The surface that the binder covers is mostly helical, with nonpolar patches set among charged side chains and a few loop residues at its edge. It belongs to the target, a TetR-type helix-turn-helix domain-containing protein from Croceicoccus; proteins of this family are typically transcriptional regulators. The binder is a nanobody, a single antibody domain that reaches its target mainly through three loops, CDR1, CDR2 and CDR3. The structures and the outcomes below are all computed, so they are plausible predictions that no experiment has tested. Residues are numbered sequentially along each chain, not by an antibody scheme.

Target sequence: MLGSEPMNAITSEETGTSPRTRYDSPRMAERRVRILKFAHQILAEGGVEAMTINRLSELAEVAPSTIYRGFESKEGVIYQSIVEHMDGIADHLDGVGRPATFDAVEAEYDWIVTELHRDPEYARAIMQLYFSPTIDARARLSMRSVAIGRVEHFLGAMQDAGQLDPRIDPAIACERQVDLEYSVFLNWMQRSLKDESVADALKSAFFLAVAPILAEPARTEALERADAAAKRVAATEAD

Starting binder sequence: DVQLQASGGGSVQAGGSLRLSCVASQNIFSRSISGWYRQVPGSQRERVALIYGGLAIYAGSVEGRFTISRDNAKNSIYLQMNNLKPEDSAVYYCRASYLRDYWGQGTQVTVSS

Structure prediction before any mutation:
């Protein structure tokens, strides 16, 4: 099928040195970065509904065919934007090399919520996508994998300290904690939870989800932290 | 304790292909978020591919060129790397994340122009 691939009108009349070949490799990487930058901006400004290939082509100053070649569809662009965003969060958390203590879990949620509030409309857009029945499952996996990794890191430390209940598979707590975490984000996305309550709601959900699989004294500490965070949420929400 | 053994690296010219393998000492990949990372000296380790629950995620720079797969019967994950570019040159590490991180020792991939 040699004739099925389009030979563009660019002819061999160009001499044996092609600036486009040398030029295209570095420019292709730059174009990808630029496309994803403006995809983020479009999502932040108008959500999923504002994302079109034409809008993105205009802002990123690339032809629509370049976007299709790199991403296949607008859904592919959105998926890659989410993956890159979630990779940034994961890289930060890995880079700090933190011990997996109760305090460290709380500090991680404080940092995550700070990042979420830095660009809250983008965060709302990707949370809307997370709950969409038509989301690319890979995008949702990208988002879940960061949360699962954080729970596993904590439970690994609890196992090393002999503070896991051996009767319960820790994987169950990982899946349920991530479900609870995204329910907190859902409430925030729908404005049922105040911005100021998000970090404490996440802490409460985390410690409540893991407490049943911990042995003492870790179980009691988890329950105390879950309760304290829930009380802070209640106080803030009552204002 | 789980040990991961990575292999399959080597030197190849741009446009070529390589297949990396990672074998675990016990069944871990069916229960874990697993994947491949790469590192160029002086840079942070970068996620290349991740597999979990039958789904795979790729870094944007390798999307469409690299394929991760898992064979639970062989306690192995693989990375098929096609259309390799000089920018892909790095040490590649396999990872399994289940309660703690397990890392392979790394395998060097060198792509020459």
């Amino acid at each position: 099928m040699l004739g099925s691939e389009p030979m563009n009108a660019i002819t061999s009349e160009e001499t044996g040195t092609s600036p486009r070949t040398r030029y295209d490799s570095p420019r292709m990487a730059e174009r990808r970065v630029r496309i994803l930058k403006f995809a983020h901006q479009i999502l932040a400004e108008g959500g999923v509904e504002a994302m079109t290939i034409n809008r993105l082509s205009e802002l990123a100053e690339v032809a629509p065919s370049t976007i299709y070649r790199g991403f296949e569809s607008k859904e592919g662009v959105i998926y890659q934007s989410i993956v890159e965003h979630m990779d940034g969060i994961a890289d930060h958390l890995d880079g700090v090399g933190r011990p997996a203590t109760f305090d460290a879990v709380e500090a991680e949620y404080d940092w995550i919520v700070t990042e979420l509030h830095r660009d809250p409309e983008y965060a709302r857009a990707i949370m809307q996508l997370y709950f969409s029945p038509t989301i690319d499952a890979r995008a949702r996996l990208s988002m879940r994998s960061v949360a699962i990794g954080r729970v596993e890191h904590f439970l690994g430390a609890m196992q090393d300290a002999g503070q896991l209940d051996p009767r319960i598979d820790p994987a169950i707590a990982c899946e349920r904690q991530v479900d609870l975490e995204y329910s907190v984000f859902l409430n925030w996305m729908q404005r049922s939870l105040k911005d100021e309550s998000v970090a404490d709601a996440l802490k409460s959900a985390f410690f409540l989800a893991v407490a049943p699989i911990l042995a003492e004294p870790a179980r009691t500490e988890a329950l105390e932290r879950a309760d304290a965070a829930a009380k802070r949420v209640a106080a803030t929400e009552a204002d | 304790d789980v040990q991961l053994q990575a292999s399959g690296g080597g030197s190849v010219q741009a446009g070529g292909s390589l297949r990396l393998s990672c074998v675990a000492s016990q069944n871990i990949f069916s229960r874990s978020i697993s994947g491949w990372y790469r590192q160029v000296p002086g840079s942070q380790r970068e996620r290349v591919a991740l597999i979990y629950g039958g789904l795979a995620i790729y870094a944007g720079s390798v999307e469409g060129r690299f394929t991760i797969s898992r064979d639970n019967a062989k306690n192995s994950i693989y990375l098929q790397m096609n259309n390799l570019k000089p920018e892909d040159s790095a040490v590649y590490y396999c990872r399994a994340s289940y309660l703690r991180d397990y890392w392979g020792q790394g395998t060097q991939v060198t792509v020459s122009s």

In the starting model, CDR2 lies over a nonpolar stretch of the target. Tyr52 packs on the target's Leu141 and Ile148 and hydrogen-bonds to its Glu175, Leu55 packs on Ala137, and Ile57 packs on Val83, Leu141 and Ser142. In CDR1, Ile33 packs on Ser145 and Ile148, while Arg31 forms a salt bridge with Asp169. In CDR3, Leu99 packs on Leu155 and Pro170, Arg100 forms a salt bridge with Asp160, and Ser97 and Tyr98 hydrogen-bond to Glu152 and Asp169. Two framework residues add salt bridges: Arg47 with Asp87, and Glu63 with Arg138. This is the first working design. Each trial below is compared with the working design of its moment, which changes only when a variant is predicted to be better.

Trial 1 combines Ile33 to Tyr in CDR1 with Arg100 to Thr in CDR3, and predicted affinity is lower. Tyr33 keeps the contacts with the target's Ser145 and Ile148 and adds Leu141. Thr100, however, has no salt bridge with Asp160 and only grazes Gln159. The pose also shifts, and Tyr52 no longer packs on Ile148. Loss of the charge pair at Asp160 may be the cause, but the two mutations are not separated. The working design is unchanged.

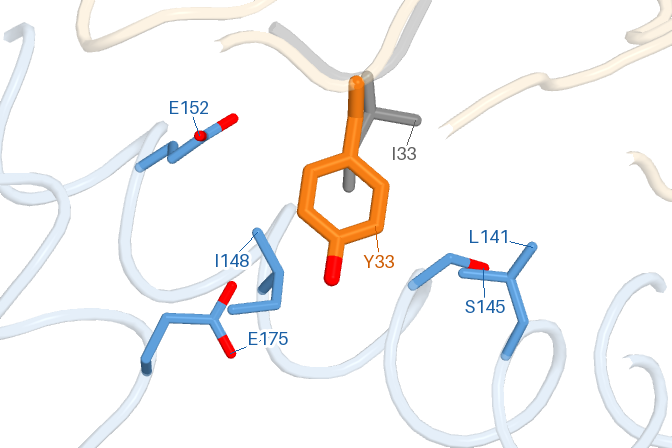
Ile33 to Tyr near target residues Leu141, Ser145 and Ile148, with the old side chain in gray, the new one in orange and the target's residues in blue. These views use one predicted model apiece and draw its polar contacts as dashes; a bond that most other predictions lack is treated as absent in the text.

Trial 2 makes a single CDR3 mutation, Ser97 to Arg, and the variant is a better predicted binder. Ser97 hydrogen-bonds to the target's Glu152; Arg97 instead uses its side chain to hydrogen-bond to the backbone of Ser145. As the pose shifts, framework Lys85 gains packing on Asp24 and a hydrogen bond to that residue's backbone. The longer, positively charged side chain probably helps by reaching contacts that serine cannot. Arg97 is carried forward.

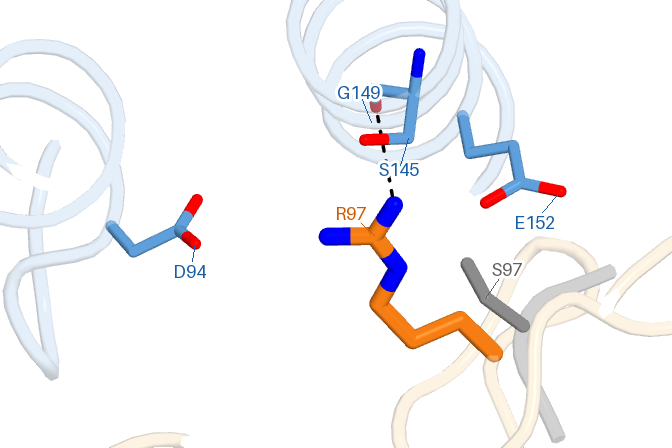
Ser97 to Arg near target residues Asp94, Ser145, Gly149 and Glu152.

Trial 3 joins Ile51 to Gln and Gly53 to Arg in CDR2 with Arg95 to Asn in CDR3; the result is predicted to bind more weakly. Position 51 has no steady contact with the target before or after. Gly53 lies near Met1, and Arg53 settles on nothing. Arg95 sits close to Asp94, a contact that Asn95 does not hold. Elsewhere, the hydrogen bonds of Lys85 to the Asp24 backbone and of Arg97 to the Ser145 backbone both disappear. Removing a positive charge near Asp94 may contribute, though the three mutations cannot be told apart. None is kept.

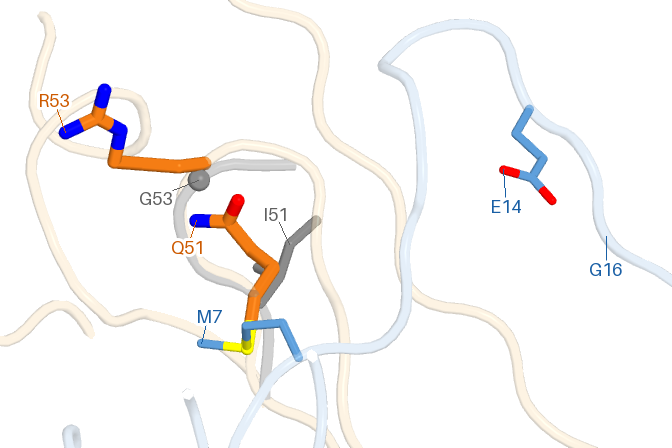
Ile51 to Gln and Gly53 to Arg near target residues Met7, Glu14 and Gly16.

Trial 4 changes two neighbors in CDR3, Leu99 to Phe and Arg100 to His, and the pair is superior by the score. Leu99 packs on the target's Leu155 and Pro170; Phe99 touches both and adds Glu152, Gly156 and Cys174. His100 gives up the salt bridge with Asp160 but still packs on and hydrogen-bonds to that residue, and it also packs on Gly156 and hydrogen-bonds to its backbone. The contacts of Lys85 with Asp24 and the Arg97 hydrogen bond to Ser145 are lost. The larger aromatic ring likely covers more nonpolar surface, but the gain belongs to the pair. Both mutations join the working design.

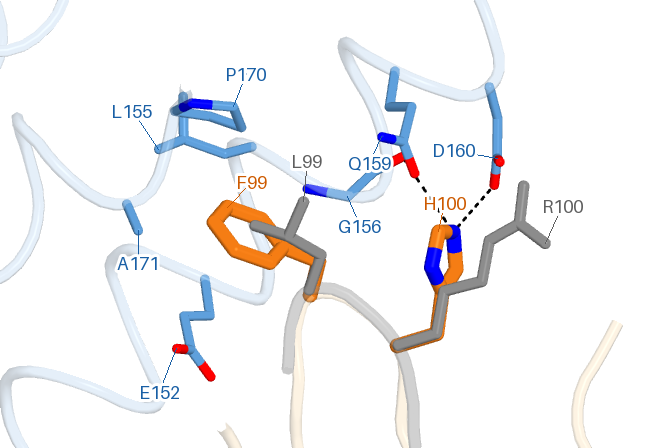
Leu99 to Phe and Arg100 to His near target residues Glu152, Leu155, Gly156, Asp160 and Pro170.

Trial 5 pairs Tyr52 to Trp in CDR2 with a return from Phe99 to Leu in CDR3, and it is a poorer predicted binder. Trp52 keeps its packing on the target's Leu141 and Ile148, adds Arg144 and Ser145, and loses the hydrogen bond to Glu175. Leu99 falls back to Leu155 and Pro170 alone. Arg97 now bonds to the Ser145 backbone and forms a salt bridge with Glu152, and Tyr98 hydrogen-bonds to Asp169, yet these gains do not rescue the prediction. The smaller side chain at 99 may cover too little surface, although this trial alone cannot show it. Phe99 and Tyr52 stay.

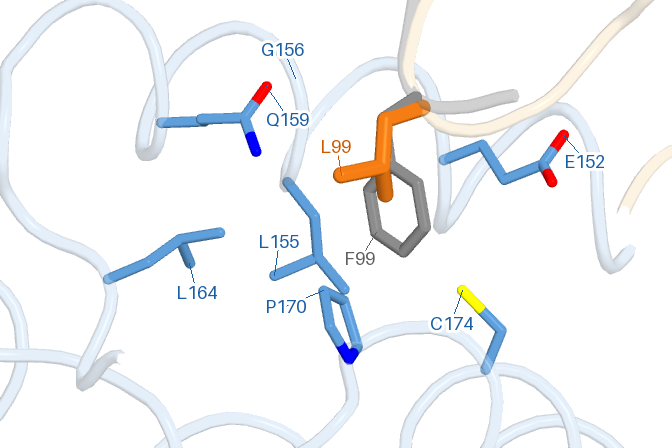
Phe99 to Leu near target residues Glu152, Leu155, Gly156, Pro170 and Cys174.

Trial 6 tests Tyr52 to Trp by itself, and predicted affinity is essentially level with the working design. The contacts change as they did before: Trp52 packs on the target's Arg144 and Ser145 as well as Leu141 and Ile148, without the hydrogen bond to Glu175. Wider aromatic packing seems to offset the lost polar contact. The even result also suggests that Leu99 caused most of the drop in the preceding trial. With no gain to justify a change, Tyr52 remains.

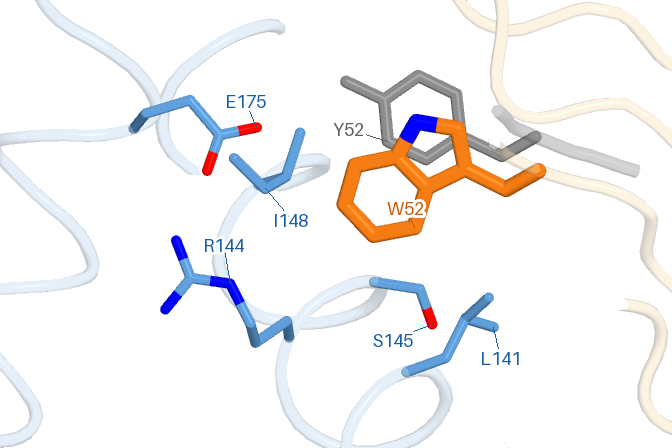
Tyr52 to Trp near target residues Leu141, Arg144, Ser145, Ile148 and Glu175.

Trial 7 combines Leu55 to Tyr in CDR2 with Arg97 to Lys in CDR3, and the variant is predicted to bind far worse. Little in the contacts accounts for so large a fall. Tyr55 still packs on the target's Ala137 and Leu141 and even adds Arg138, while Lys97, like Arg97 before it, lies only loosely against Gly149 and Glu152. The pose shifts, but which mutation does the damage, and how, remains open. Leu55 and Arg97 are retained.

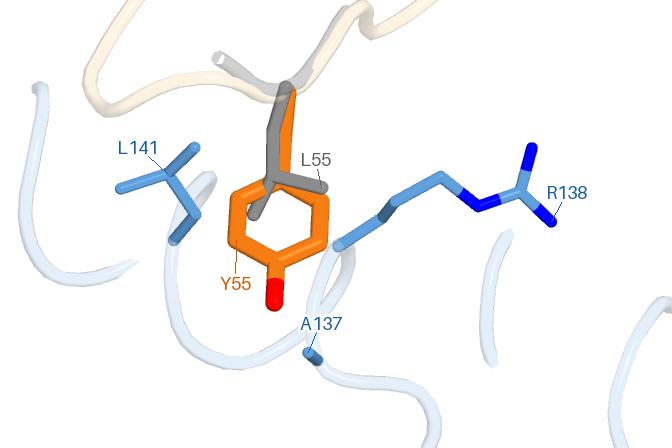
Leu55 to Tyr near target residues Ala137, Arg138 and Leu141.

Trial 8 places Ala56 to Tyr in CDR2 alongside Phe99 to Lys in CDR3, and it is much inferior by the score. Ala56 makes only slight contact with the target's Arg138, whereas Phe99 packs on Glu152, Leu155, Gly156, Pro170 and Cys174. The model does not settle on a trustworthy placement for the variant, so its new contacts cannot be read. A charged lysine is a plausible misfit where a nonpolar ring was packed, but Tyr56 may share the blame. Neither mutation is adopted.

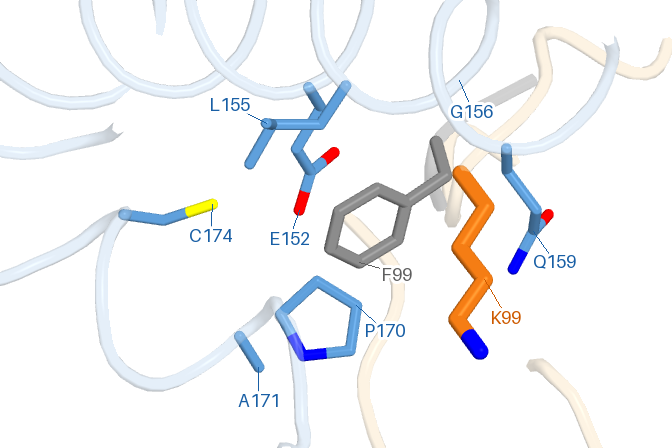
Phe99 to Lys, laid onto the earlier design's pose, near target residues Glu152, Leu155, Pro170, Ala171 and Cys174.

Trial 9 makes three CDR2 mutations, Tyr52 to Trp, Gly53 to Lys and Leu55 to Met, and the variant is predicted to bind more tightly. Trp52 again exchanges the Glu175 hydrogen bond for packing on the target's Arg144 and Ser145. Lys53, where glycine had no steady contact, packs on Leu141 and forms a salt bridge with Glu175, despite lying near the like charge of Arg144. Met55 keeps Leu55's packing on Ala137 and Leu141. Phe99 gains a hydrogen bond from its backbone to Glu152, Lys85 packs on Tyr23 and Asp24, and Arg31 loses its salt bridge with Asp169. The new charge pair at Glu175 is a likely contributor, since Trp52 alone made no difference, but Met55 is not isolated. All three mutations are carried forward.

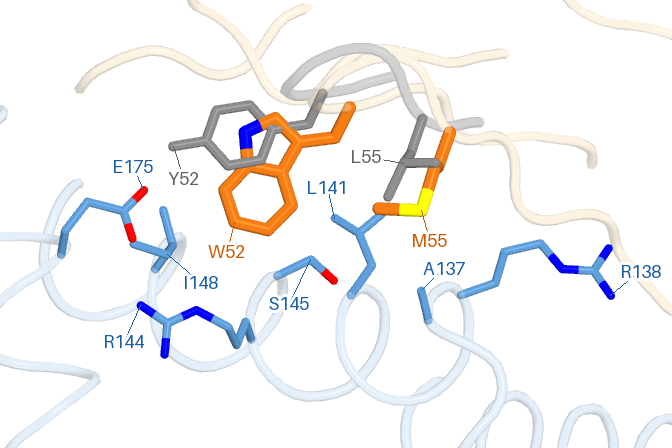
Tyr52 to Trp and Leu55 to Met near target residues Ala137, Leu141, Arg144, Ser145 and Ile148.

Trial 10 changes only Phe99 to His, and predicted affinity is far lower. Phe99 packs on the target's Glu152, Leu155, Pro170, Ala171 and Cys174, and its backbone bonds to Glu152. His99 packs only on Pro170 and Ala171, with a backbone-to-backbone hydrogen bond to Gly156. Histidine is aromatic too, but it is smaller and more polar, which probably suits this largely nonpolar site less well. Phe99 stays.

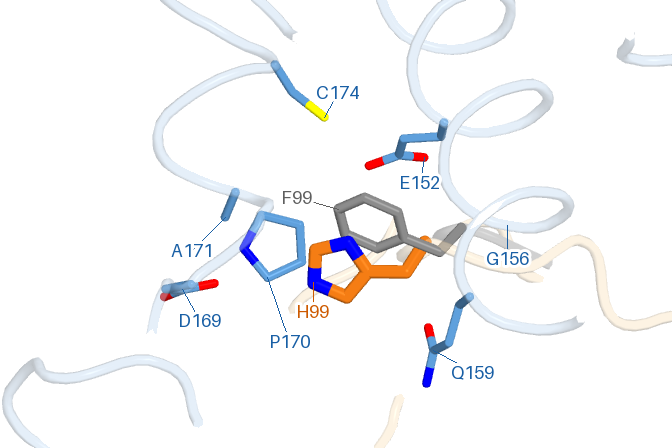
Phe99 to His near target residues Glu152, Gly156, Pro170, Ala171 and Cys174.

Trial 11 pairs Lys53 to Arg with Tyr58 to Trp, both in CDR2, and the variant is predicted to bind worse. Arg53 keeps the salt bridge with the target's Glu175 and the nearby like charge of Arg144, but not the packing on Leu141. Trp58 makes the same light contact with Tyr79, Gln80 and Val83 as Tyr58 did. Ile57 no longer packs on Val83, nor Lys85 on Tyr23 and Asp24. Positive charge at 53 may not be enough without the nonpolar contact, though Trp58 could also play a part. The working design keeps Lys53 and Tyr58.

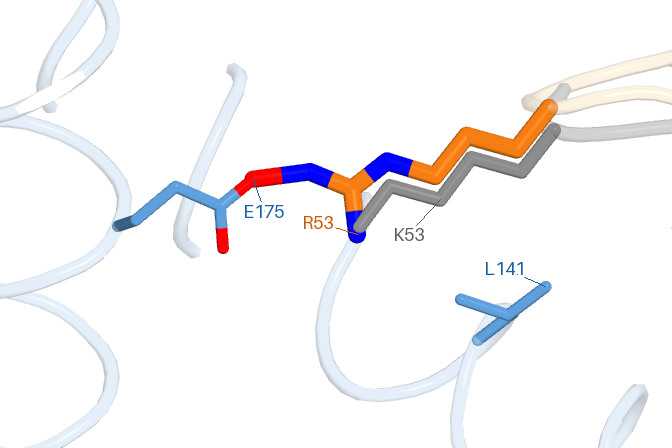
Lys53 to Arg near target residues Leu141 and Glu175.

Trial 12 replaces Phe99 with Ser and nothing else, and the result is a far poorer predicted binder. All of the ring's packing goes. Ser99 hydrogen-bonds to the target's Gln159 and, backbone to backbone, to Gly156. Tyr98 gains contacts with Asp169 and Ala171, but Trp52 loses Arg144 and Ser145, and Lys53 loses Leu141. A small polar side chain presumably cannot replace the nonpolar contact of the ring. Phe99 is kept.

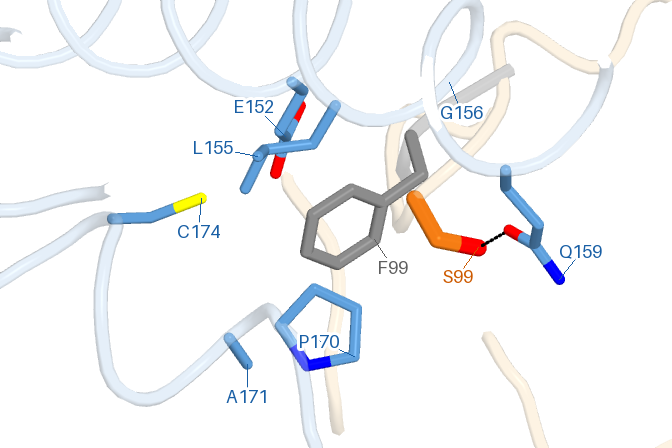
Phe99 to Ser near target residues Glu152, Leu155, Gln159, Pro170, Ala171 and Cys174.

Trial 13 brings together Lys53 to Arg in CDR2 with Tyr98 to Arg and Phe99 to Tyr in CDR3, and it is inferior by the score. Arg53 again holds the salt bridge with the target's Glu175 without packing on Leu141. Arg98, like Tyr98, only brushes Glu152 and Ala171. Tyr99 packs on Glu152, Leu155 and Pro170 and its side chain hydrogen-bonds to the Ala171 backbone, but packing on Cys174 is gone. The added polar group at 99 may be a poor trade, but three mutations share the result. The working design stands.

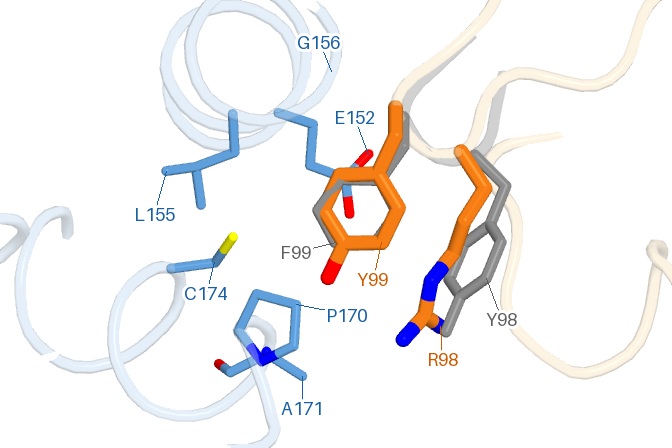
Phe99 to Tyr and Tyr98 to Arg near target residues Glu152, Leu155, Pro170, Ala171 and Cys174.

Trial 14 returns three positions to their starting residues, Trp52 to Tyr, Phe99 to Leu and His100 to Arg, and predicted affinity is lower. Tyr52 regains the hydrogen bond to the target's Glu175 but loses packing on Arg144 and Ser145. Leu99 packs only on Leu155 and Pro170. Arg100 restores the salt bridge with Asp160 and adds a hydrogen bond to Gln159. Reduced nonpolar cover at 99 may outweigh these polar gains, though the trial does not separate the three. The mutations are not adopted.

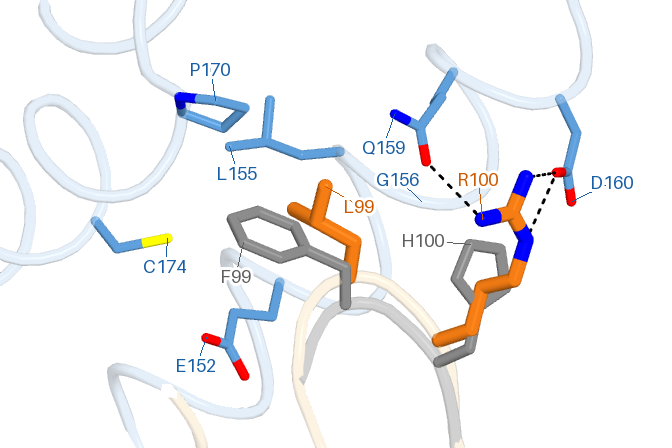
Phe99 to Leu and His100 to Arg near target residues Leu155, Gly156, Gln159, Asp160 and Pro170.

The overall best is therefore the variant from trial 9, which carries Trp52, Lys53, Met55, Arg97, Phe99 and His100 and is predicted to bind far better than the starting design.

Final binder sequence: DVQLQASGGGSVQAGGSLRLSCVASQNIFSRSISGWYRQVPGSQRERVALIWKGMAIYAGSVEGRFTISRDNAKNSIYLQMNNLKPEDSAVYYCRARYFHDYWGQGTQVTVSS

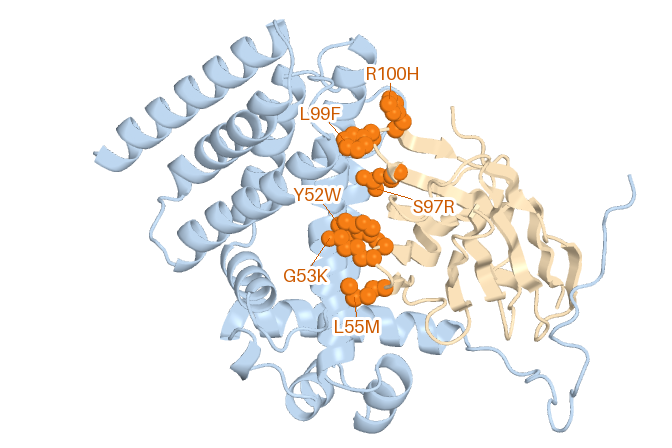
The whole final complex, with the target in pale blue, the binder in pale orange and the side chains that differ from the start as orange spheres.

Taken together, the predictions favor a binder that sets a large nonpolar aromatic side chain at position 99, against the target's Leu155, Pro170, Ala171 and Cys174. Histidine and serine each cost much predicted affinity on their own; leucine, lysine and tyrosine appear only in poorer combinations. Position 52 accepts either Tyr or Trp, which score alike when exchanged alone. At 53, the predictions favor lysine, which can pair with Glu175 and pack on Leu141; arginine there appears only in weaker variants, always with other mutations. Position 55 suits a flexible or branched nonpolar side chain, Met or Leu, over Ala137 and Leu141, while the case against tyrosine is clouded by its partner mutation.

Arg97 is favored over serine by a direct test, although it has no steady contact in the final model. Position 100 seems to need a side chain that engages Asp160: histidine does so in the best design, and threonine, which does not, appears in a poorer pair. Ile33 and Ile57 supply further nonpolar contact, and Arg47, Glu63, Lys85 and Arg95 pair with Asp87, Arg138, Asp24 and Asp94. These residues are best left in place, though only 33 and 95 were varied, and never alone. Above all, the predictions advise against trading the nonpolar ring at 99 for polar or charged groups, even when new hydrogen bonds appear in return.